The target is the bacterial tRNA (N6-threonylcarbamoyladenosine(37)-N6)-methyltransferase TrmO.

Target sequence: MTISLEPIGWVRREEGTPTSPDELASRPARIELAPRFREGLSRISPGDELLVLFWMDRADRGRLLVHPRGDVRRPLRGVFATRSPHRPNPIGATTVRVIRVDQERGILEVEGLDALDGTPVLDLKATDPHFDRGAP

Starting binder sequence: RKYRNFASLPEVEDAINEFLAAQGATDEQFDGAYWLSKLYFSQPRDSLSDRAVIDRALDAFDRFLREEGFDPDPLL

A model of the two together, with the target as the first chain:
């Protein structure tokens, strides 16, 4: 069985590639949703946290073992015990804070997103302890 | 030639990590490099050529390494 996903939107940033993690983290990004998904922004408000799932198209999909944080001095770990982008399905997952919502134009402005311009967004999910834990 | 001829982003990442290990880099420096490399793995294959994305990543790592006090010339 093959699973097909389509992006719900794309990351938009001004031209220019950041050269440090601090530079990117301090700058807002926009997520531009395709028109048919814009209604999904209903009731998202500034100050909310969202889990952004995005596609890392250039990652190595063949890795099942990685050194944690790329540190070759550390023992290899199974990729499912890590957040490595190099994995069978390279889905990035980052919690961001919402700055602004423009549902009519399908624009979600966020801070904390670690993705460059043009990155495909697969999904957005609300976050809090009740959603992110397996409740008995 | 501005940079070494890397064939892929994973190859660049591997070279950076081996360099950092050899230099005795801190956990924070590994975390910074790891976070920076992740940005380029999300660039769609149909947006820019592989060479263009690799060169952008190399520019970013060159600056990162110099800001962290390393000399990337032998590496990059």

All structures and binding effects described here are computed, and none has been measured.

The first step is D31N, in the binder's second helix, where the aspartate forms a salt bridge with target R69. Predicted binding is about the same, so the starting design remains the current lead. The asparagine still lies against R69 and hydrogen-bonds to it, which suggests that a neutral partner can serve this arginine.

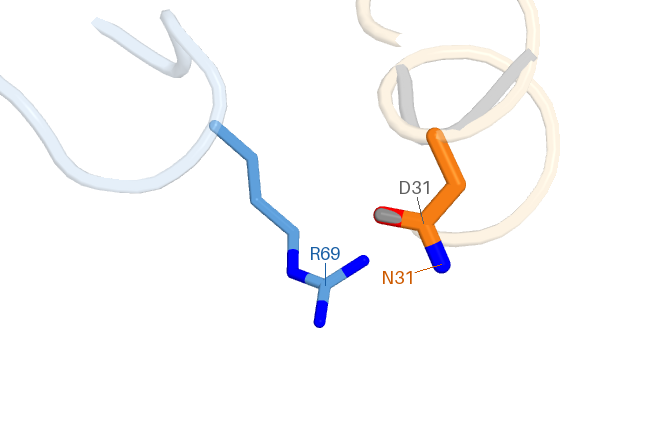
D31N beside target R69, with the old side chain in gray, the new one in orange and the target's residues in blue. In every panel, a dashed line is a polar contact in that particular model; the text counts only contacts that most of the models share.

E13K changes a glutamate in the first helix that rests against target H86 and hydrogen-bonds to it. The mutation is predicted to impair binding severely, and no reliable bound structure emerges. Lysine cannot accept a hydrogen bond as glutamate does, and it brings positive charge near target R63. Either could explain the loss.

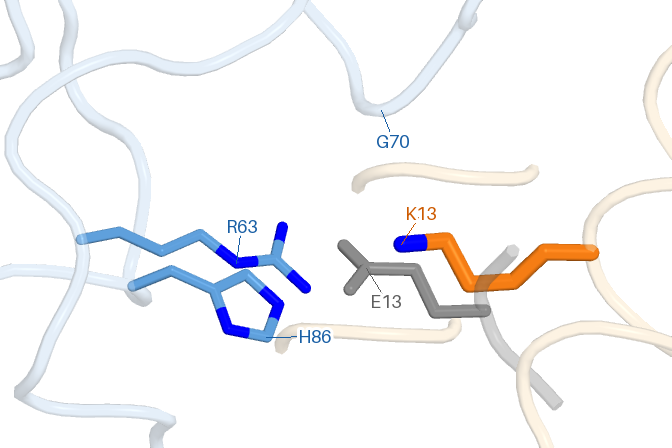
E13K with target R63, G70 and H86.

The next step pairs N17Y with Q43R. N17, in the first helix, hydrogen-bonds to the backbone of target G70. Q43, in the loop after the second helix, touches target L116 and bonds through its own backbone to target R58. Together the mutations are predicted to impair binding. The arginine keeps both contacts, while the tyrosine touches G70 without the hydrogen bond. That missing bond is a plausible cause, although the two effects cannot be separated.

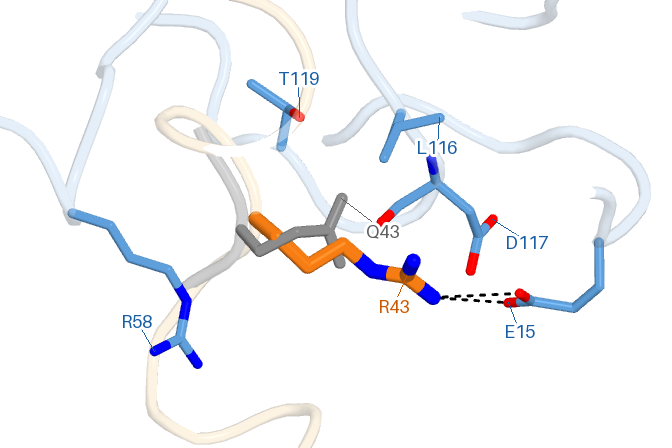
Q43R with target E15, R58, L116, D117 and T119.

D27Y and S42D alter opposite ends of the second helix. D27 forms a salt bridge with target R74 but lies near the like charge of target D71. S42 nestles among target F54, M56 and T119, hydrogen-bonding to the threonine. The pair is predicted to impair binding greatly, leaving the binder's placement uncertain. Burying a carboxylate beside phenylalanine and methionine is probably costly, and losing the salt bridge may also matter.

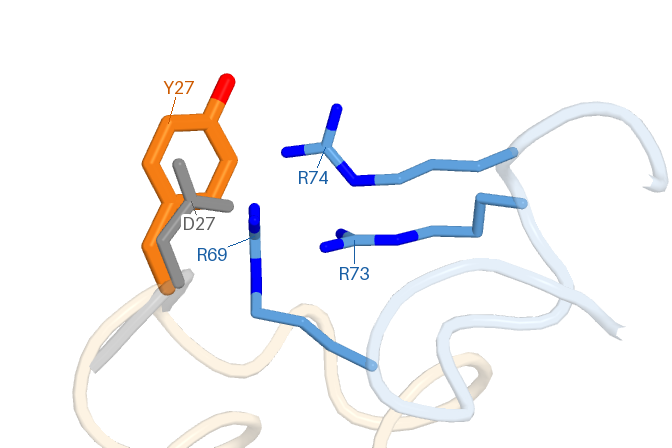
D27Y with target R69, R73 and R74, shown with the variant superimposed on the current lead's pose.

With D14W, the first helix trades a salt bridge to target R63 for a large aromatic group. Predicted binding is essentially unchanged. The tryptophan lies against target H67 and V72, and binder E13 takes over the pairing with target R63, which may compensate for the missing aspartate.

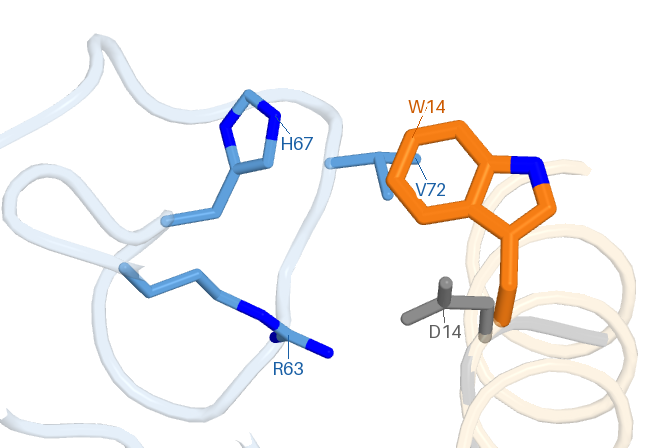
D14W with target R63, H67 and V72.

F30A removes a ring in the second helix that covers target G70, D71 and R73. The mutation has no clear effect on predicted binding. Alanine only grazes D71 and R73, so the ring apparently contributes little on this polar loop.

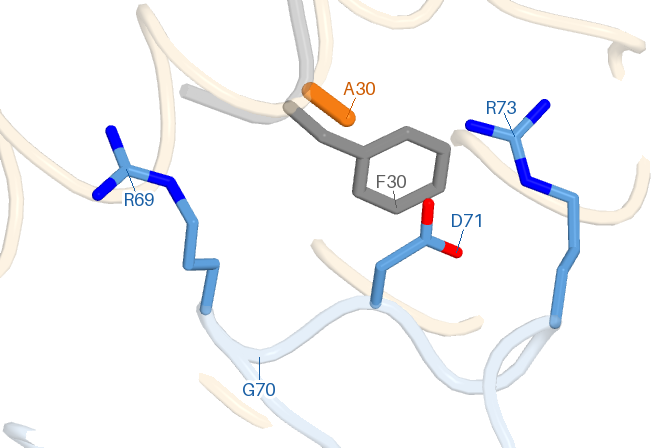
F30A with target R69, G70, D71 and R73.

E67R reverses a charge in the third helix, at a residue with no consistent target contact. It is predicted to improve binding, and the variant becomes the current lead. The arginine hydrogen-bonds to the backbone of target T19, and binder R63 now touches target T17. Arginine is long and can donate a hydrogen bond to a backbone carbonyl, which probably lets this helix grip a loop the glutamate could not.

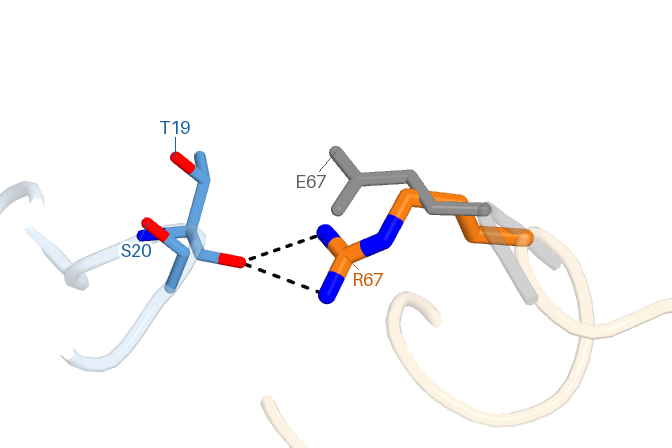
E67R with target T19 and S20.

P10V replaces a proline in the first helix that touches target D60 in the current lead. Predicted binding holds steady, and the mutation is set aside. Valine brushes target D60, R63 and H86, while binder D14 loses its salt bridge with target R63. Neither that bridge nor the proline's contact seems essential.

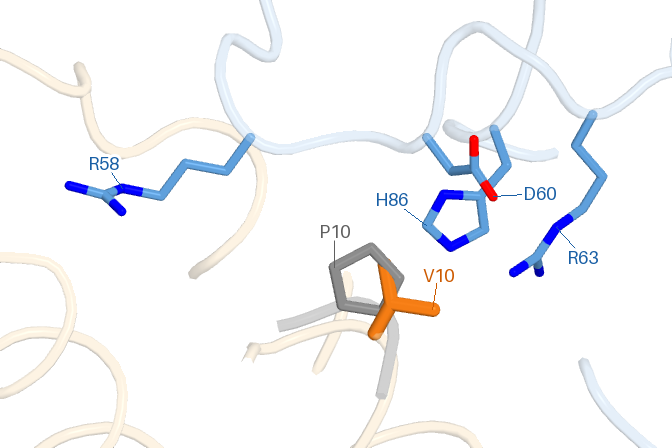
P10V with target R58, D60, R63 and H86.

F30E and W35V remove two aromatic side chains from the second helix. F30 covers target G70, D71 and R73, and W35 spreads across target P18, S20, P21 and L24. This step is predicted to impair binding sharply. The glutamate pairs with R73 but also sits close to the negative D71, and the valine scarcely reaches L24. Since alanine is tolerated at position 30, the lost tryptophan surface is a likely cause, though charge repulsion may share the blame.

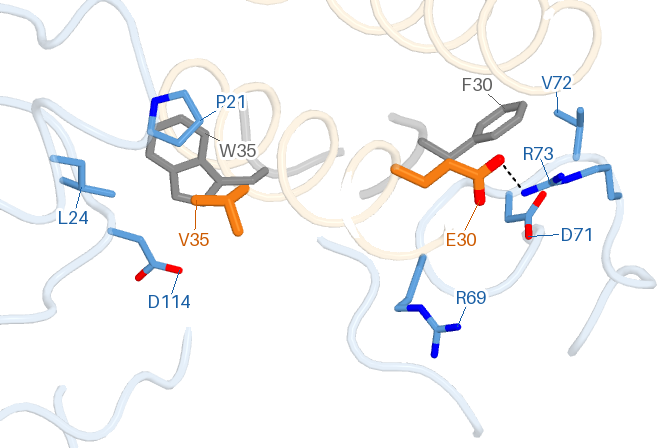
F30E and W35V with target P21, L24, R69, D71, V72, R73 and D114.

F41Y adds a hydroxyl to a ring near the end of the second helix. F41 contacts target R58, A59, P85 and H86, and its backbone hydrogen-bonds to the backbones of target D57 and R58. The predicted effect on binding is negligible. Tyrosine preserves all these contacts and also touches target M56, so the site appears to accept either ring.

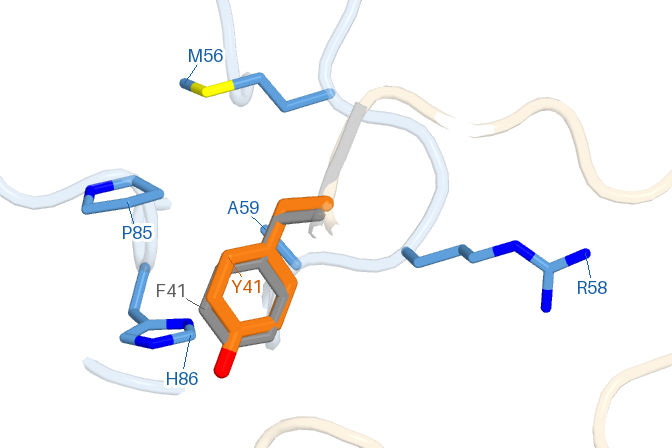
F41Y with target M56, R58, A59, P85 and H86.

Two more mutations in the second helix follow, D31Y and Y40M. D31 pairs with target R69, and Y40 rests on target L116. Predicted binding stays level. The new tyrosine lies against R69, and the methionine touches target T17 as well as L116. Along with D31N, this suggests that the salt bridge is dispensable, and position 40 may simply need a nonpolar surface.

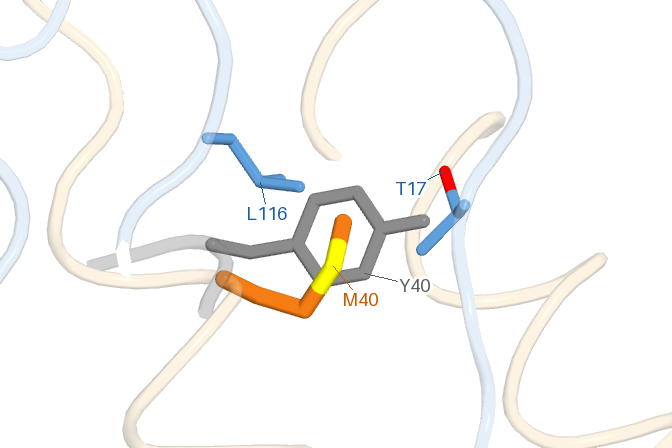
Y40M with target T17 and L116.

P10T is combined with R45A. P10 touches target D60. R45, in the loop after the second helix, lies along target D57 and R58 and hydrogen-bonds to D57 through both side chain and backbone, despite sharing a positive charge with R58. The combination is predicted to impair binding. Threonine makes only a glancing contact with target R63, and alanine keeps only backbone hydrogen bonds. Given that P10V is neutral, the lost arginine contacts are the likelier cause, but threonine is not tested alone.

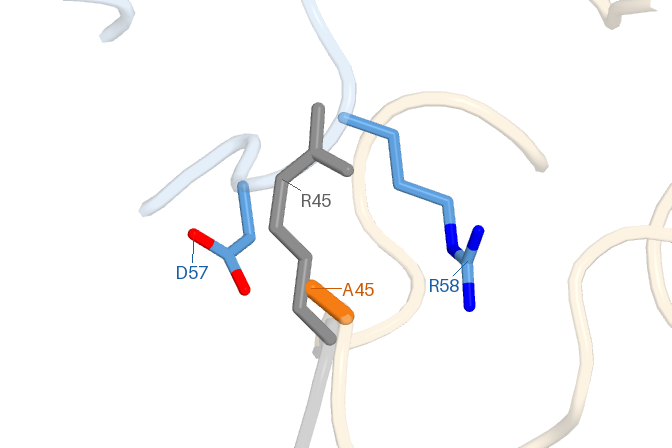
R45A with target D57 and R58.

N17M and S42L exchange two polar side chains for nonpolar ones. N17 hydrogen-bonds to the backbone of target G70, and S42 bonds to target T119 beside F54 and M56. The prediction is that they impair binding. Methionine touches G70 without bonding to it. Leucine contacts target F54, M56 and A115, but bonds to T119 only through its backbone. The added nonpolar surface apparently fails to repay the lost side-chain hydrogen bonds, though either mutation could dominate.

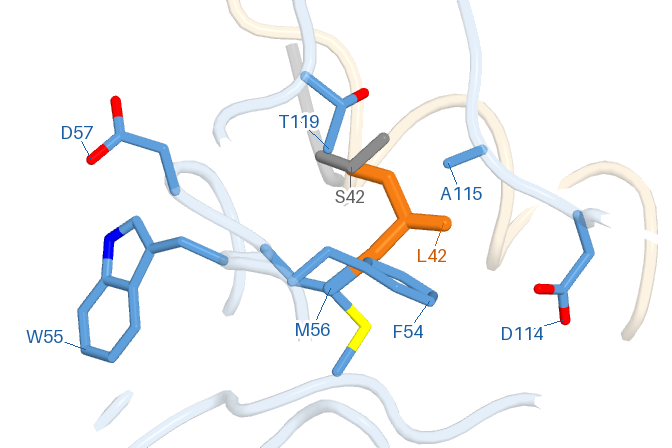
S42L with target F54, W55, M56, D57, D114, A115 and T119.

Q43E turns an amide into a carboxylate. In the current lead, Q43 touches target L116, hydrogen-bonds to the backbone of target D117 and keeps its backbone bond to target R58. This single mutation is predicted to impair binding. Glutamate retains the backbone bond and lies against R58, losing both L116 and D117. The likely explanation is that its side chain cannot donate a hydrogen bond and is unwelcome near the acidic D117.

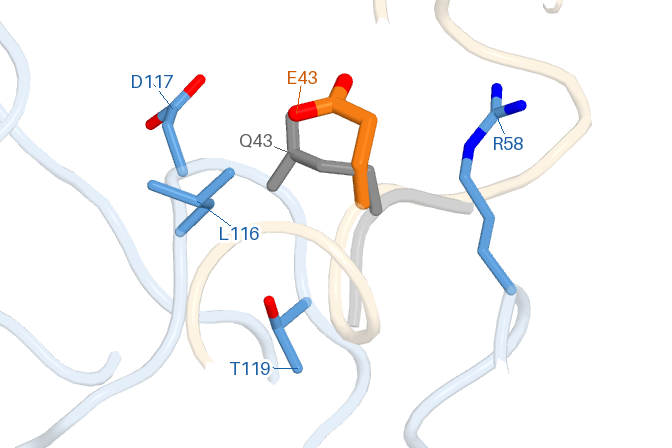
Q43E with target R58, L116, D117 and T119.

P10V returns, now with L48K. P10 touches target D60, while L48, in the loop before the third helix, contributes only a backbone hydrogen bond to target R58. The pair is predicted to improve binding, and both mutations enter the current lead. Valine again makes only light contacts. Lysine keeps the backbone bond, forms salt bridges with target E15 and D117, and hydrogen-bonds to the D117 backbone. Binder R63 also gains a salt bridge with target E23. Because P10V alone makes no difference, the gain probably comes from placing lysine between two acidic residues.

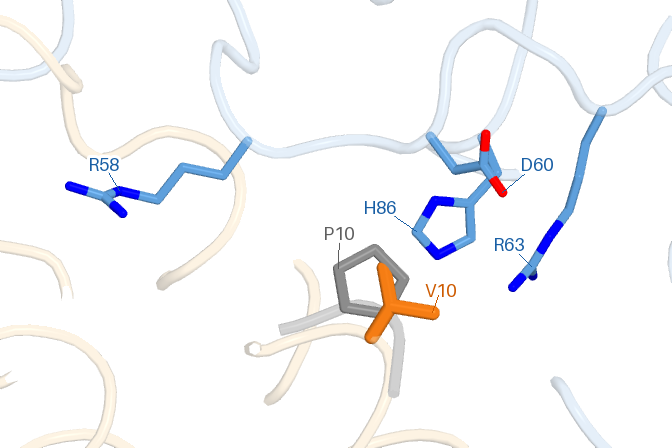
P10V with target R58, D60, R63 and H86.

Y40F and Q43M change two residues that both touch target L116, with Q43 also bonding to the backbone of target D117. These mutations are predicted to impair binding. Phenylalanine contacts target T17 and L116, and methionine keeps L116 but loses the D117 bond. Binder R63 also loses a hydrogen bond to target T17 and its bridge to E23. The earlier tolerance of methionine at position 40 points tentatively to Q43M as the cause.

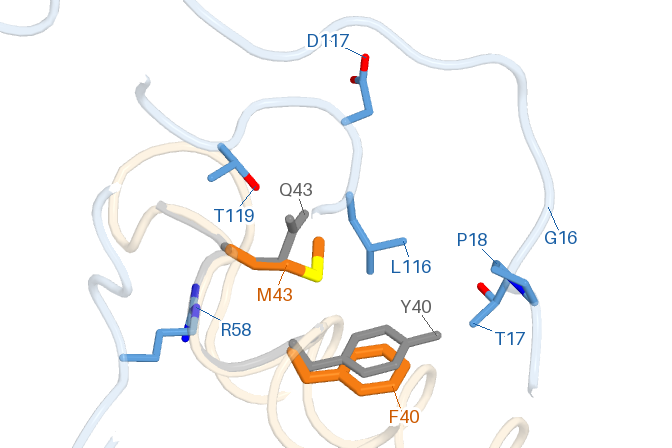
Q43M and Y40F with target G16, T17, P18, R58, L116, D117 and T119.

F30I puts a branched side chain in place of the ring, which now touches target G70 and D71. Predicted binding is much as before, and the current lead is kept. Isoleucine contacts only D71, reinforcing the inference from F30A that the ring is unnecessary.

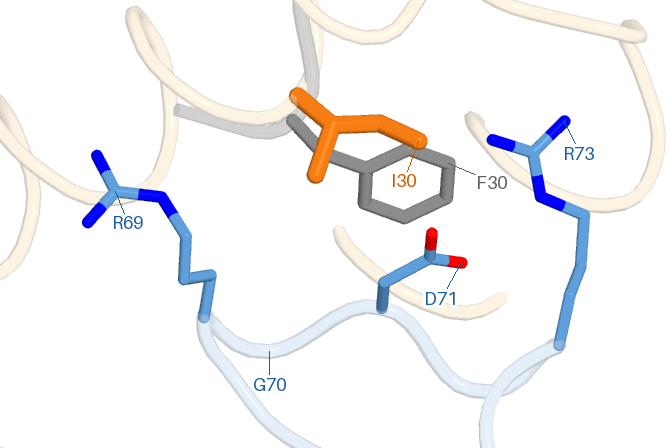
F30I with target R69, G70, D71 and R73.

F30V is then tried with Q43M. F30 lies on target G70 and D71, and Q43 contacts target R58, L116 and D117. Here the mutations are predicted to impair binding. Valine touches D71, and methionine again loses the hydrogen bond to D117. With alanine and isoleucine both tolerated at position 30, the glutamine's missing bond is the more probable reason.

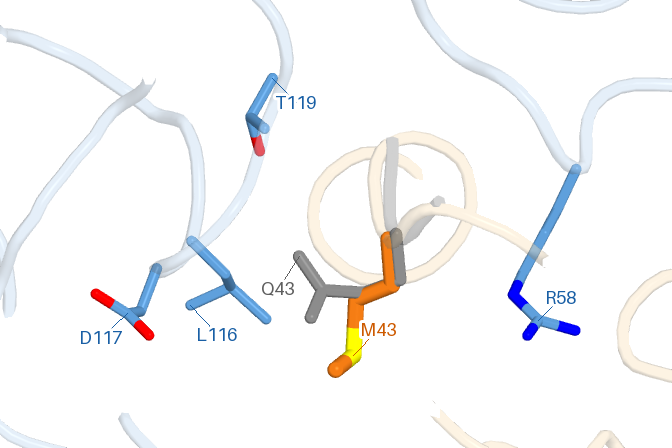
Q43M with target R58, L116, D117 and T119.

L39Y and F41I alter the end of the second helix. L39 sits against target L24, D114 and L116, and F41 against target R58, A59 and H86. The pair is predicted to impair binding drastically. Tyrosine touches target P18, L24, A115 and L116, while isoleucine keeps the phenylalanine's partners and backbone bonds and adds target M56. These contacts do not readily explain so large a loss. However, binder Y40 parts from target L116 and binder S42 from target F54, hinting that the new shapes unseat this part of the helix.

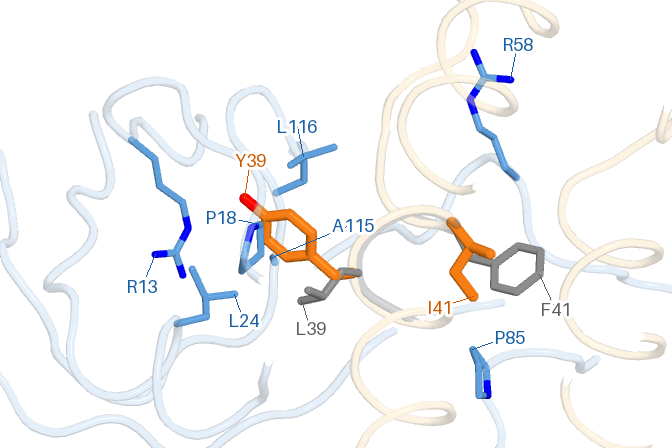
F41I and L39Y with target R13, P18, L24, R58, P85, A115 and L116.

The best design overall carries P10V, L48K and E67R. It is predicted to bind better than the starting design, and its interface is modelled with confidence.

Final binder sequence: RKYRNFASLVEVEDAINEFLAAQGATDEQFDGAYWLSKLYFSQPRDSKSDRAVIDRALDAFDRFLRREGFDPDPLL

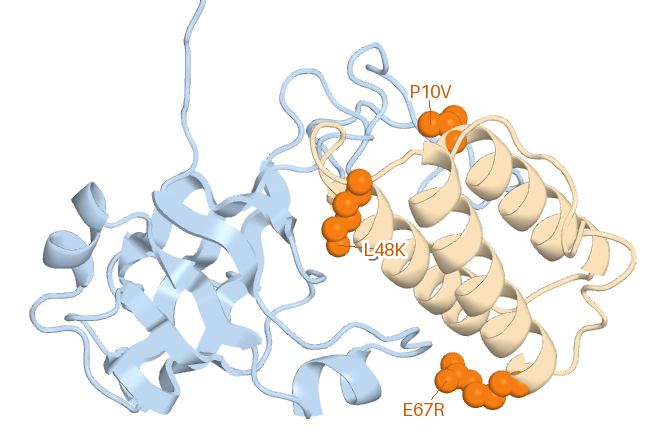
The final complex, with the target in pale blue, the binder in pale orange and the side chains that differ from the start as orange spheres.

For this target, the predictions favor a binder whose second helix and following loop carry the interface, with backbone hydrogen bonds to target D57 and R58. They favor tryptophan at binder position 35 over target P21 and L24, leucine at 39, and phenylalanine or tyrosine at 41, although the evidence for keeping W35, L39 and the ring comes from paired mutations.

Around this core, the predictions favor well-placed polar side chains on the binder: glutamate at 13 for target H86, glutamine at 43 for the target D117 backbone, lysine at 48 for target E15 and D117, and arginine at 67 for target T19. Paired mutations also support keeping binder N17, S42 and R45. Binder positions 10, 14, 30, 31 and 40 tolerate at least some substitutions. The changes to avoid are a positive charge at 13, a negative charge at 43 and probably 42, and nonpolar replacements that give up the side-chain hydrogen bonds at 17, 42, 43 or 45.